Client: The site I want to bind on Vps25, vacuolar protein-sorting-associated protein 25 from Anaeramoeba flamelloides, mixes prolines and leucines with glutamines and charged side chains. How should a minibinder cover a surface that is part greasy, part polar?

Target: MSFIWPRYYNLPPFFTLQPVLQTQKKQLQLWCDLILAYTRSKNIHMIDLTEAEDSELFNNKKIERKLTRQSITVVLGYLIDRGNAKWVDKTKEKIQIVWRKPLEWANLIYNWATDNGFINQICTVYELREGDMTQNEEFFGLDIQVFMQALSKLEQKGKAKVFQSESTNESGVKFFA

Starting binder: QSEAELEKAQKQFNKAYLKVLQAEDDDDDDDDDEEEMDRLMAEFIKAWIRYWWIKREFKKKQQ

A model of the two together, with the target as the first chain:
């Protein structure tokens, strides 16, 4: 099913950050919401800005309007302030997008383990994040640091135990009822 | 004056645009919302066209 674009995506001034502060703040809120809804819909956990600036997310070809790279950076700054994004490194060419809080990710992972019969069994972090059994799950491809934060939440609740390894992907996870 | 007129038109456009954005963000299923959206959209388009014309005229005078 294709992503359903909100009506404001087709209003040309949406692609130019307005100078009046109250209007600009509302634009930024809506851009943040759109990015989160879009990336969640496509299960995109990381955006490469060079590729994205010409993608359908930031470049509406139907109305011939695109968000400038400068404006994209401003919007992403607001996502970061909301806790929904983090730059991959200091180059600011790639940004991780996280549309859920760590506890929400924790609940999704735990429910998967329960629903699929993995209670009292050990899985690797690699199997959970990148394995064949989870390729259709929302947490498939989730940033490894965010994934480990989610597992930490489960440990705090007594719902999992993490067996640390020097390679995080080789760490084990055991889920409890 | 021309500069003051441009600033006023820009503020009026942004005010009308903000109302449209706020109404689109509202997930209310009330039928009055659709009629109100049509009215807000009409006001937005009117203000946008007026702002565009004033901005174009202001730029001509500066050249």
């Amino acid at each position: 099913m294709s992503f359903i674009w909100p009506r404001y995506y087709n209003l040309p001034p949406f692609f130019t950050l307005q100078p009046v502060l109250q209007t600009q703040k509302k634009q930024l809120q809506l851009w943040c919401d759109l990015i989160l809804a879009y990336t969640r819909s496509k299960n995109i956990h990381m955006i490469d800005l060079t590729e994205a600036e010409d993608s359908e997310l930031f470049n509406n070809k139907k109305i011939e309007r695109k968000l400038t790279r400068q404006s994209i950076t401003v919007v992403l700054g607001y996502l970061i302030d909301r806790g929904n994004a983090k730059w991959v490194d200091k180059t600011k060419e790639k940004i991780q997008i996280v549309w859920r809080k760590p506890l929400e990710w924790a609940n999704l992972i735990y429910n998967w383990a329960t629903d699929n019969g993995f209670i009292n069994q050990i899985c690797t972090v690699y199997e959970l994040r990148e394995g064949d059994m989870t390729q259709n799950e929302e947490f498939f491809g989730l940033d490894i640091q965010v994934f480990m934060q989610a597992l930490s939440k489960l440990e705090q609740k007594g719902k999992a135990k993490v067996f640390q390894s020097e390679s995080t992907n080789e760490s084990g996870v055991k889920f409890f009822a | 004056q021309s500069e003051a007129e441009l600033e006023k038109a820009q503020k009026q456009f942004n005010k009308a645009y903000l109302k449209v954005l706020q109404a689109e963000d509202d997930d209310d299923d009330d039928d009055d919302d659709e009629e109100e959206m049509d009215r807000l959209m009409a006001e937005f388009i009117k203000a946008w066209i007026r702002y565009w014309w004033i901005k174009r005229e202001f730029k001509k005078k500066q050249q």

Consultant: The binder's first helix runs along the site, while its second reaches the target's Leu11, Pro12 and Pro13. All structures and outcomes here come from computation, with no laboratory measurement. Each mutant is compared with the baseline, the best binder so far.

Client: What does F13D do?

Consultant: It is predicted to destabilize the complex severely. The binder's Phe13, in the first helix, rests on the target's Pro13 and Gln18, but aspartate leaves no reliable binding mode. A small charged group probably makes a poor cover for a proline ring.

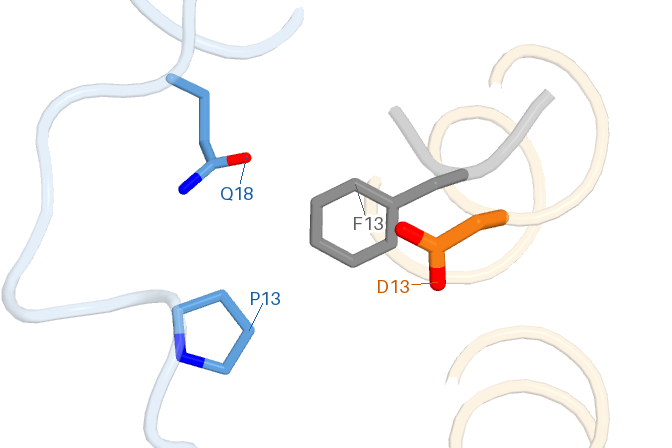
F13D beside target Pro13 and Gln18, with the old side chain gray, the new one orange and target residues blue. The close-ups each come from a single predicted structure, whose polar contacts are dashed; the discussion ignores those that don't recur across predictions.

Client: And F13L/L18F/E24D?

Consultant: Strong destabilization is predicted, and the binder's placement becomes uncertain. Besides losing Phe13, it changes Leu18, which lies against the target's Gln22, Thr23 and Lys26, and shortens Glu24, which meets the target's Arg7 and Tyr8. Their effects cannot be separated here.

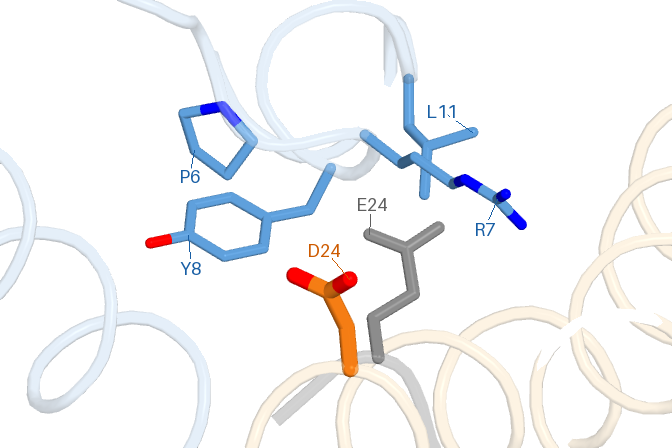
E24D with target Pro6, Arg7, Tyr8 and Leu11.

Client: What about N14H?

Consultant: That is predicted to destabilize the complex greatly. The binder's Asn14 hydrogen-bonds to the target's Gln18 and nestles against its Val20 and Thr23. Histidine gives no dependable arrangement, perhaps because its ring is too bulky there.

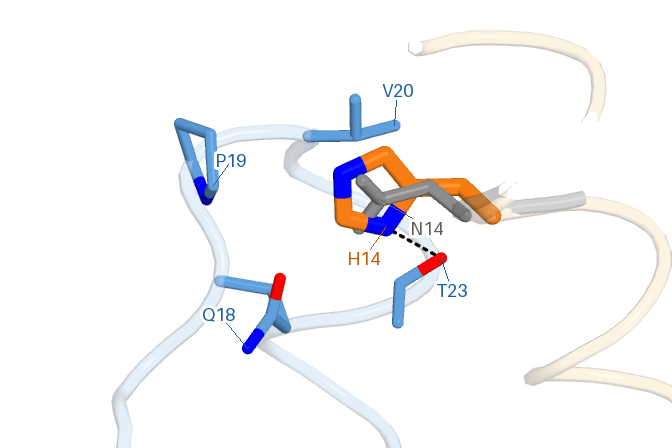
N14H among target Gln18, Pro19, Val20 and Thr23.

Client: How does L18I fare?

Consultant: It should destabilize the complex, by prediction, and the binding mode becomes doubtful. Isoleucine branches closer to the backbone than leucine, which may spoil the fit against the target's Gln22, Thr23 and Lys26.

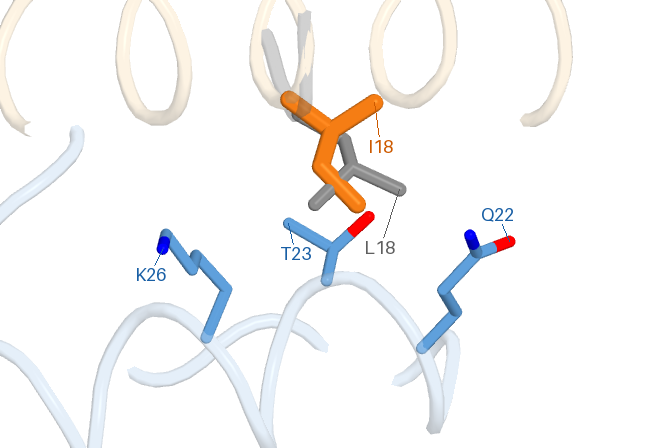
L18I near target Gln22, Thr23 and Lys26.

Client: What happens with Q10F?

Consultant: It is predicted to stabilize the complex greatly and becomes the baseline. The binder's Gln10 touches only the target's Pro19, whereas phenylalanine also reaches the neighboring Val20, plausibly burying more nonpolar surface. Elsewhere, the binder's Tyr17 gains hydrogen bonds to the target's Gln27 and Pro13 backbone, while Asn14 loses its contact with target Gln18 and a backbone hydrogen bond involving target Thr23.

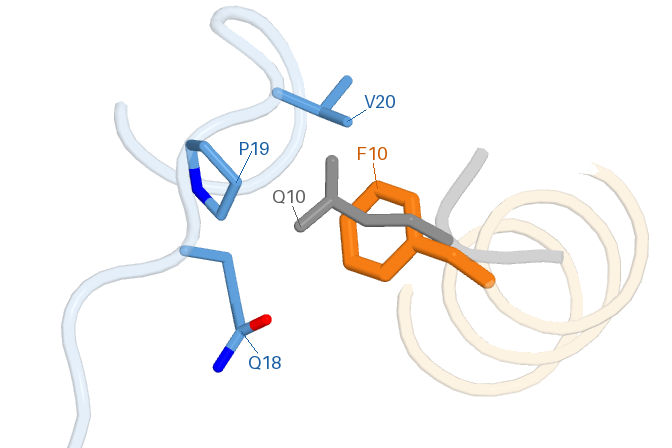
Q10F beside target Gln18, Pro19 and Val20.

Client: And Y17I/L21Q/W48M?

Consultant: The prediction is a large destabilization, with no trustworthy placement. The binder gives up Tyr17's hydrogen bonds, Leu21's nonpolar fit against target Lys26 and Leu30, and Trp48's ring on target Pro12 and Pro13. Any of these could matter.

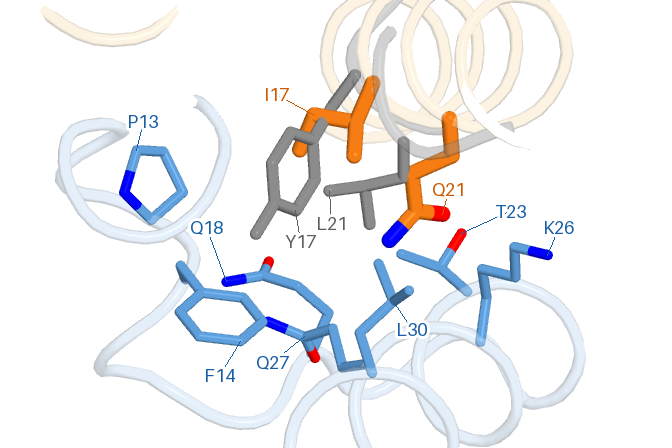
Y17I and L21Q, overlaid on the baseline pose, near target Pro13, Lys26, Gln27 and Leu30.

Client: What about F13L/L21W/E24D?

Consultant: This mutant is predicted to destabilize the complex heavily, and no clear binding mode emerges. The binder's Phe13 ring goes, tryptophan may crowd Leu21's place, and aspartate may be too short for the salt bridge Glu24 now makes with the target's Arg7.

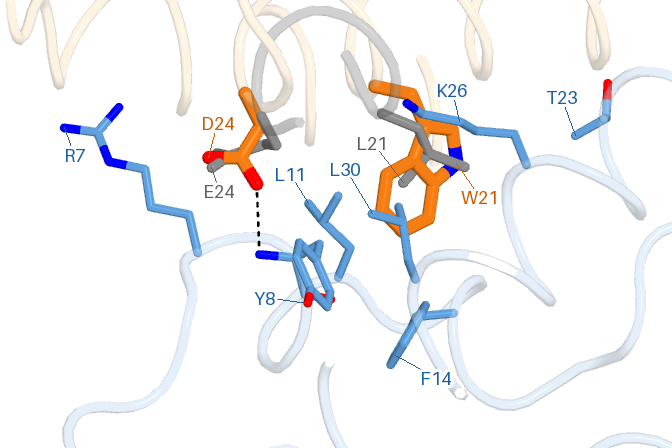
L21W and E24D near target Arg7, Tyr8, Lys26 and Leu30.

Client: And Y17W/L21M/E24W?

Consultant: Severe destabilization is predicted, with the binder's position unresolved. Tryptophans replace both the hydrogen-bonding tyrosine and the salt-bridging glutamate. Crowding is plausible, but no single swap can be blamed.

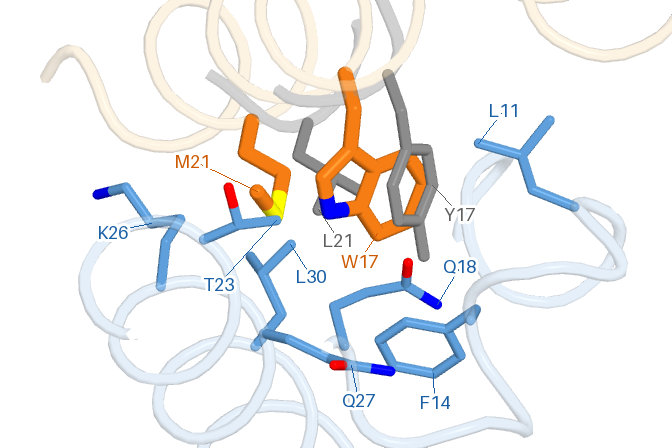
Y17W and L21M near target Phe14, Gln18, Lys26 and Leu30.

Client: What does E24M do?

Consultant: It is predicted to stabilize the complex, so it joins Q10F in the baseline. Methionine forfeits the salt bridge but still lies against the target's Arg7 and Tyr8, and it reaches the target's Leu11. That nonpolar contact may be worth more than a charge pair competing with water. The binder's Asn14 also regains its hydrogen bond to target Gln18.

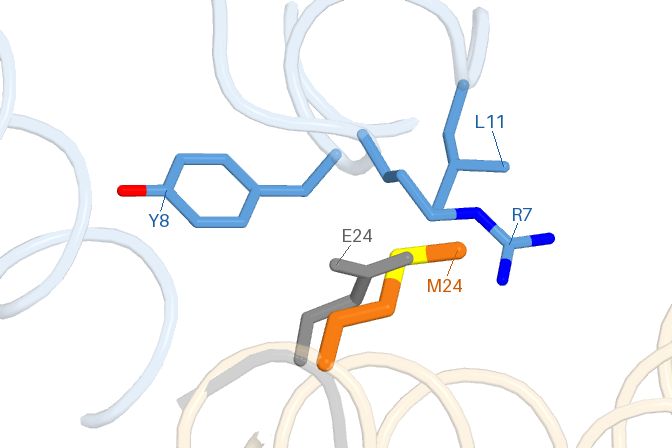
E24M against target Arg7, Tyr8 and Leu11.

Client: What about F13L alone?

Consultant: The complex is predicted to be strongly destabilized. Phenylalanine covers the target's Pro13, while leucine makes no lasting contact. Since aspartate also fares badly, the position seems to need the aromatic ring's reach and flat face. This swap could suffice to explain both earlier combinations containing it.

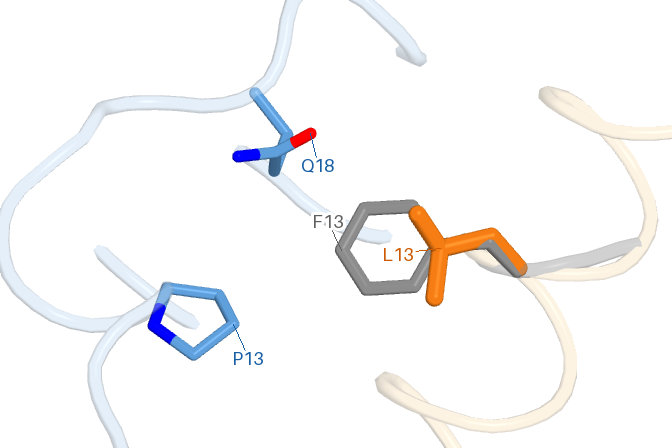
F13L beside target Pro13 and Gln18.

Client: And Y17L?

Consultant: Predicted stability is essentially unchanged, so the baseline stays. Leucine still touches the target's Pro13, Gln18 and Thr23, but loses tyrosine's hydrogen bonds to the target's Gln27 and the backbone of its Pro13 and Phe14. The binder's Val20 picks up target Leu11, while Asn14 lets go of target Gln18. Those hydrogen bonds appear dispensable when packing remains.

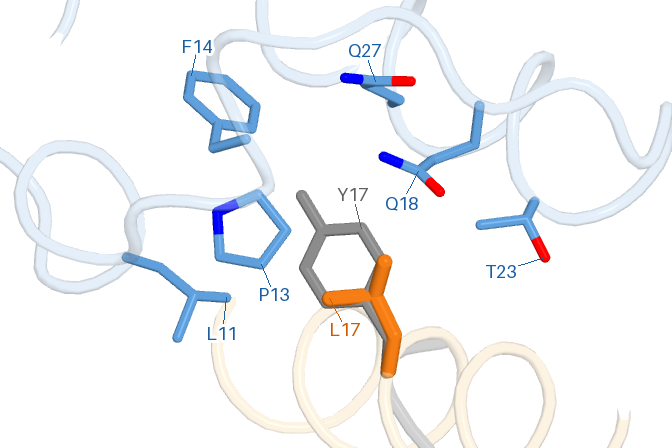
Y17L among target Pro13, Phe14, Gln18, Thr23 and Gln27.

Client: Then Y17K?

Consultant: Lysine is predicted to destabilize the complex sharply, leaving no convincing placement. Leucine manages without tyrosine's hydrogen bonds, so the likelier problem is burying a charge beside the target's Pro13 and Thr23.

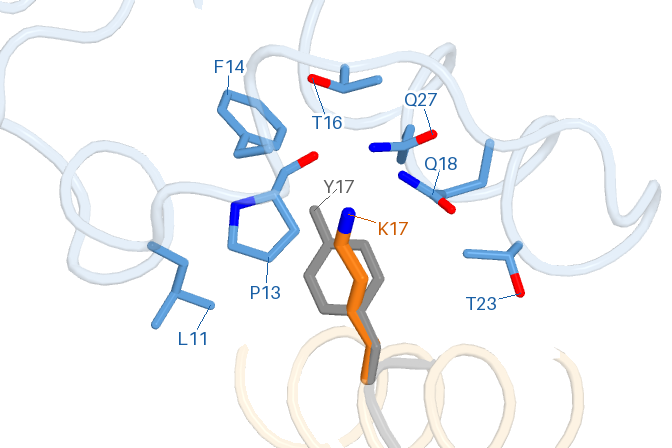
Y17K, overlaid on the baseline pose, near target Pro13, Gln18, Thr23 and Gln27.

Client: How about N14Y?

Consultant: A large destabilization is predicted, and the docking is uncertain. In this baseline, the binder's Asn14 hydrogen-bonds to both Gln18 and Thr23 on the target. Tyrosine, like histidine, is probably too large to take its place.

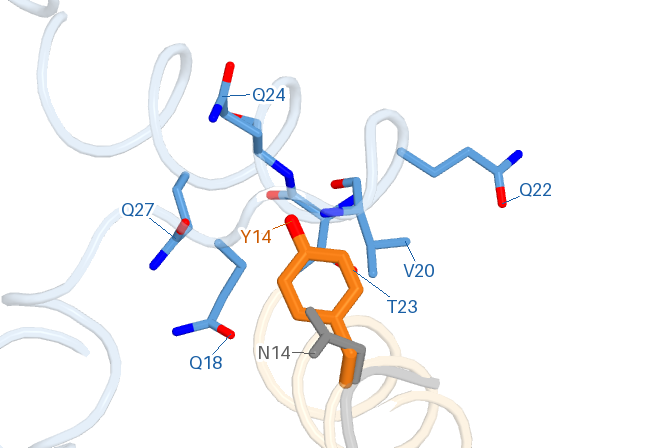
N14Y, overlaid on the baseline pose, near target Gln18, Val20 and Thr23.

Client: And N14G?

Consultant: It too is predicted to destabilize the complex greatly, without a reliable arrangement, so bulk cannot be the whole story. Glycine removes the side chain's hydrogen bonds and packing, and may loosen the helix. The position seems to want a compact polar group.

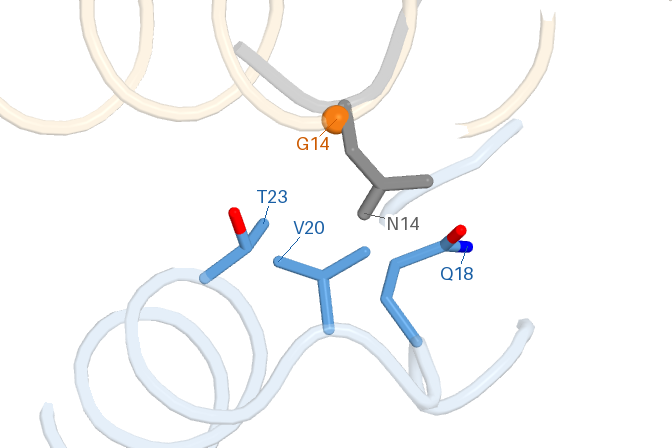
N14G beside target Gln18, Val20 and Thr23.

Client: What about W48F, in the second helix?

Consultant: No real change in stability is predicted, and the baseline stands. Tryptophan spans the target's Pro12 and Pro13, whereas phenylalanine keeps only Pro13. A smaller ring apparently suffices.

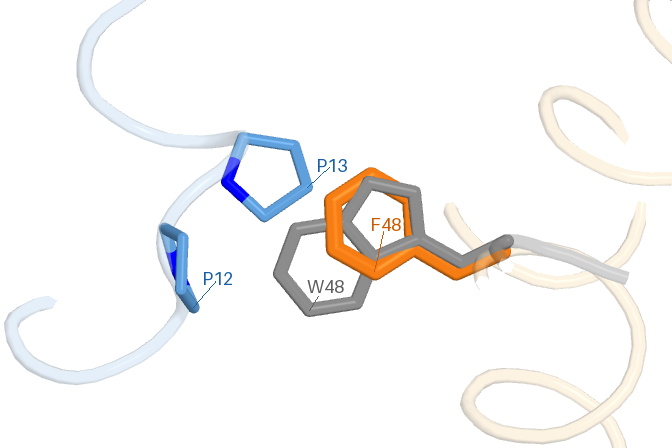
W48F beside target Pro12 and Pro13.

Client: And D32E?

Consultant: It is predicted to leave the complex about as stable, and is not kept. Neither acid makes a persistent target contact from this second-helix position, and the charge is the same.

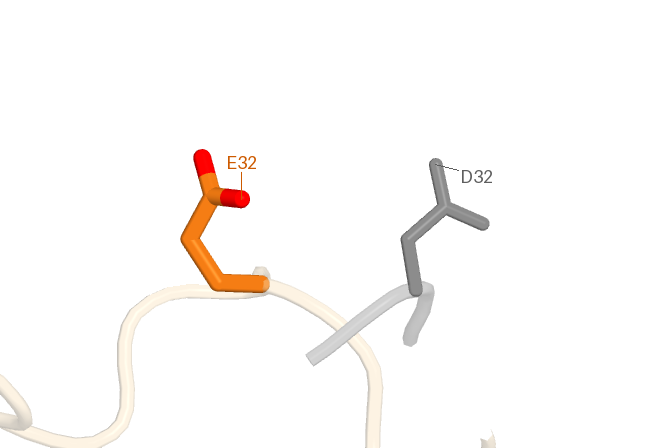
D32E, with the baseline binder overlaid on the new pose and no target residue close enough to draw.

Client: What does Y17H/L18V/V20S do?

Consultant: It is predicted to destabilize the complex severely, with no credible binding mode. Histidine replaces the binder's well-packed Tyr17, valine shortens Leu18 beside target Gln22 and Lys26, and serine replaces a valine that only grazes target Leu11. Valine at position 18 branches like the unfavorable isoleucine, making it one suspect.

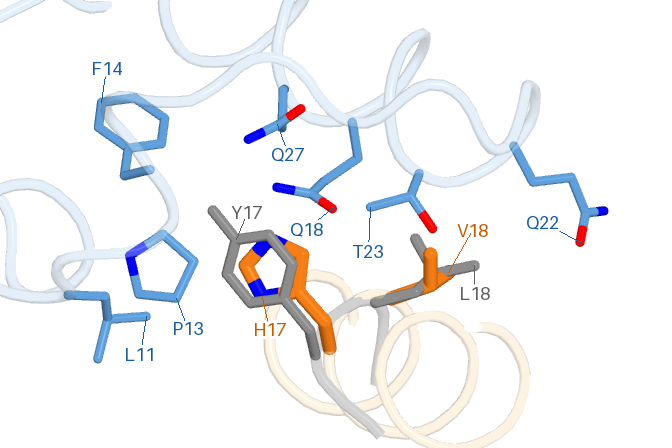
Y17H and L18V, overlaid on the baseline pose, near target Pro13, Gln18, Gln22 and Thr23.

Client: And L18V/V20E/F44K?

Consultant: Strong destabilization is again predicted. The binder sits differently, and none of the new side chains holds a target contact. Leu18's packing is gone, as is Phe44's on the target's Pro13. Introducing charges at nonpolar positions may contribute, though nothing isolates that.

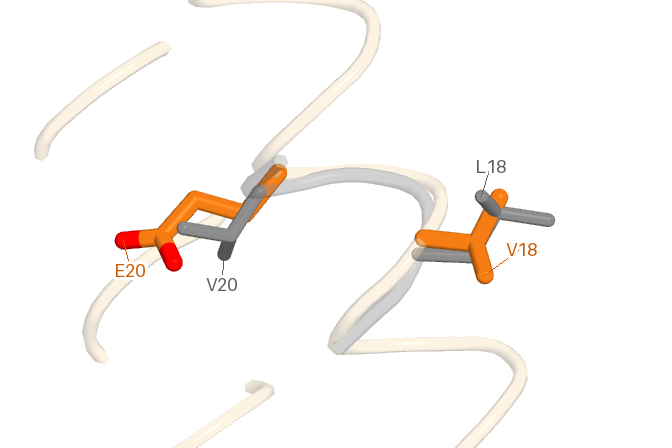
L18V and V20E, with the baseline binder overlaid on the new pose and no target residue close enough to draw.

Client: What about W48Y/Y51F/W52R?

Consultant: Together they are predicted to stabilize the complex, and they enter the baseline. The binder's Tyr48 covers the target's Pro12 and Pro13 as tryptophan does, and position 51 makes no steady contact either way. Arg52, unlike the tryptophan it replaces, approaches the target's Arg65, an apparently repulsive pairing, while Asn14 loses target Gln18. These contacts do not explain the gain, and no swap can be credited alone.

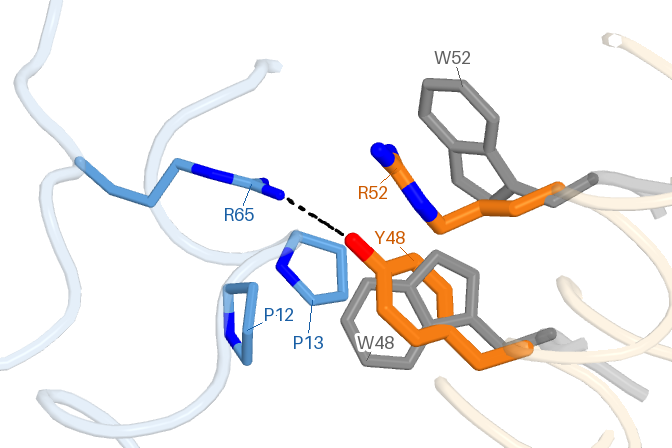
W48Y and W52R near target Pro12, Pro13 and Arg65.

Client: Which design is best overall?

Consultant: The one carrying Q10F/E24M/W48Y/Y51F/W52R. Its modelled interface is confidently placed, and the complex is predicted to be far more stable than at the start.

Final binder: QSEAELEKAFKQFNKAYLKVLQAMDDDDDDDDDEEEMDRLMAEFIKAYIRFRWIKREFKKKQQ

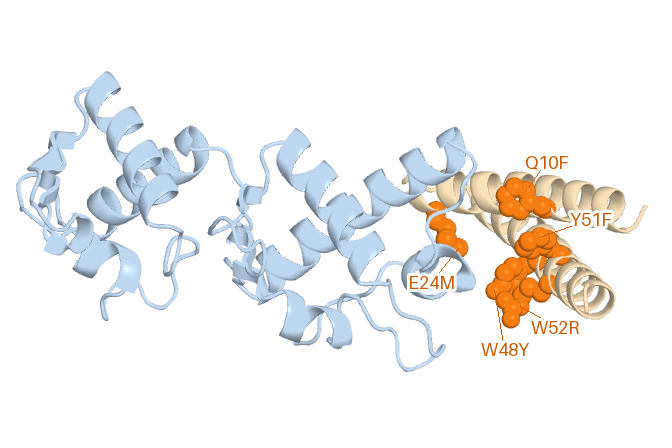
The final complex, with the target pale blue, the binder pale orange and side chains changed from the start as orange spheres.

Client: So what does this target want?

Consultant: The predictions favor nonpolar cover for its prolines and their neighbors: binder Phe10 on target Pro19 and Val20, Phe13 on target Pro13, and Met24 reaching target Leu11. Binder position 17 accepts tyrosine or leucine, and position 48 accommodates different aromatic rings. They also favor keeping the binder's compact, polar Asn14 beside target Thr23, and Leu18 against target Gln22 and Lys26.

The binder's Leu21, Met41 and Phe44 add packing, and Asp25 forms a salt bridge with target Lys26, though none is tested alone. The predictions argue against aspartate or leucine at binder position 13, rings or glycine at 14, lysine at 17, and branching near the backbone at 18.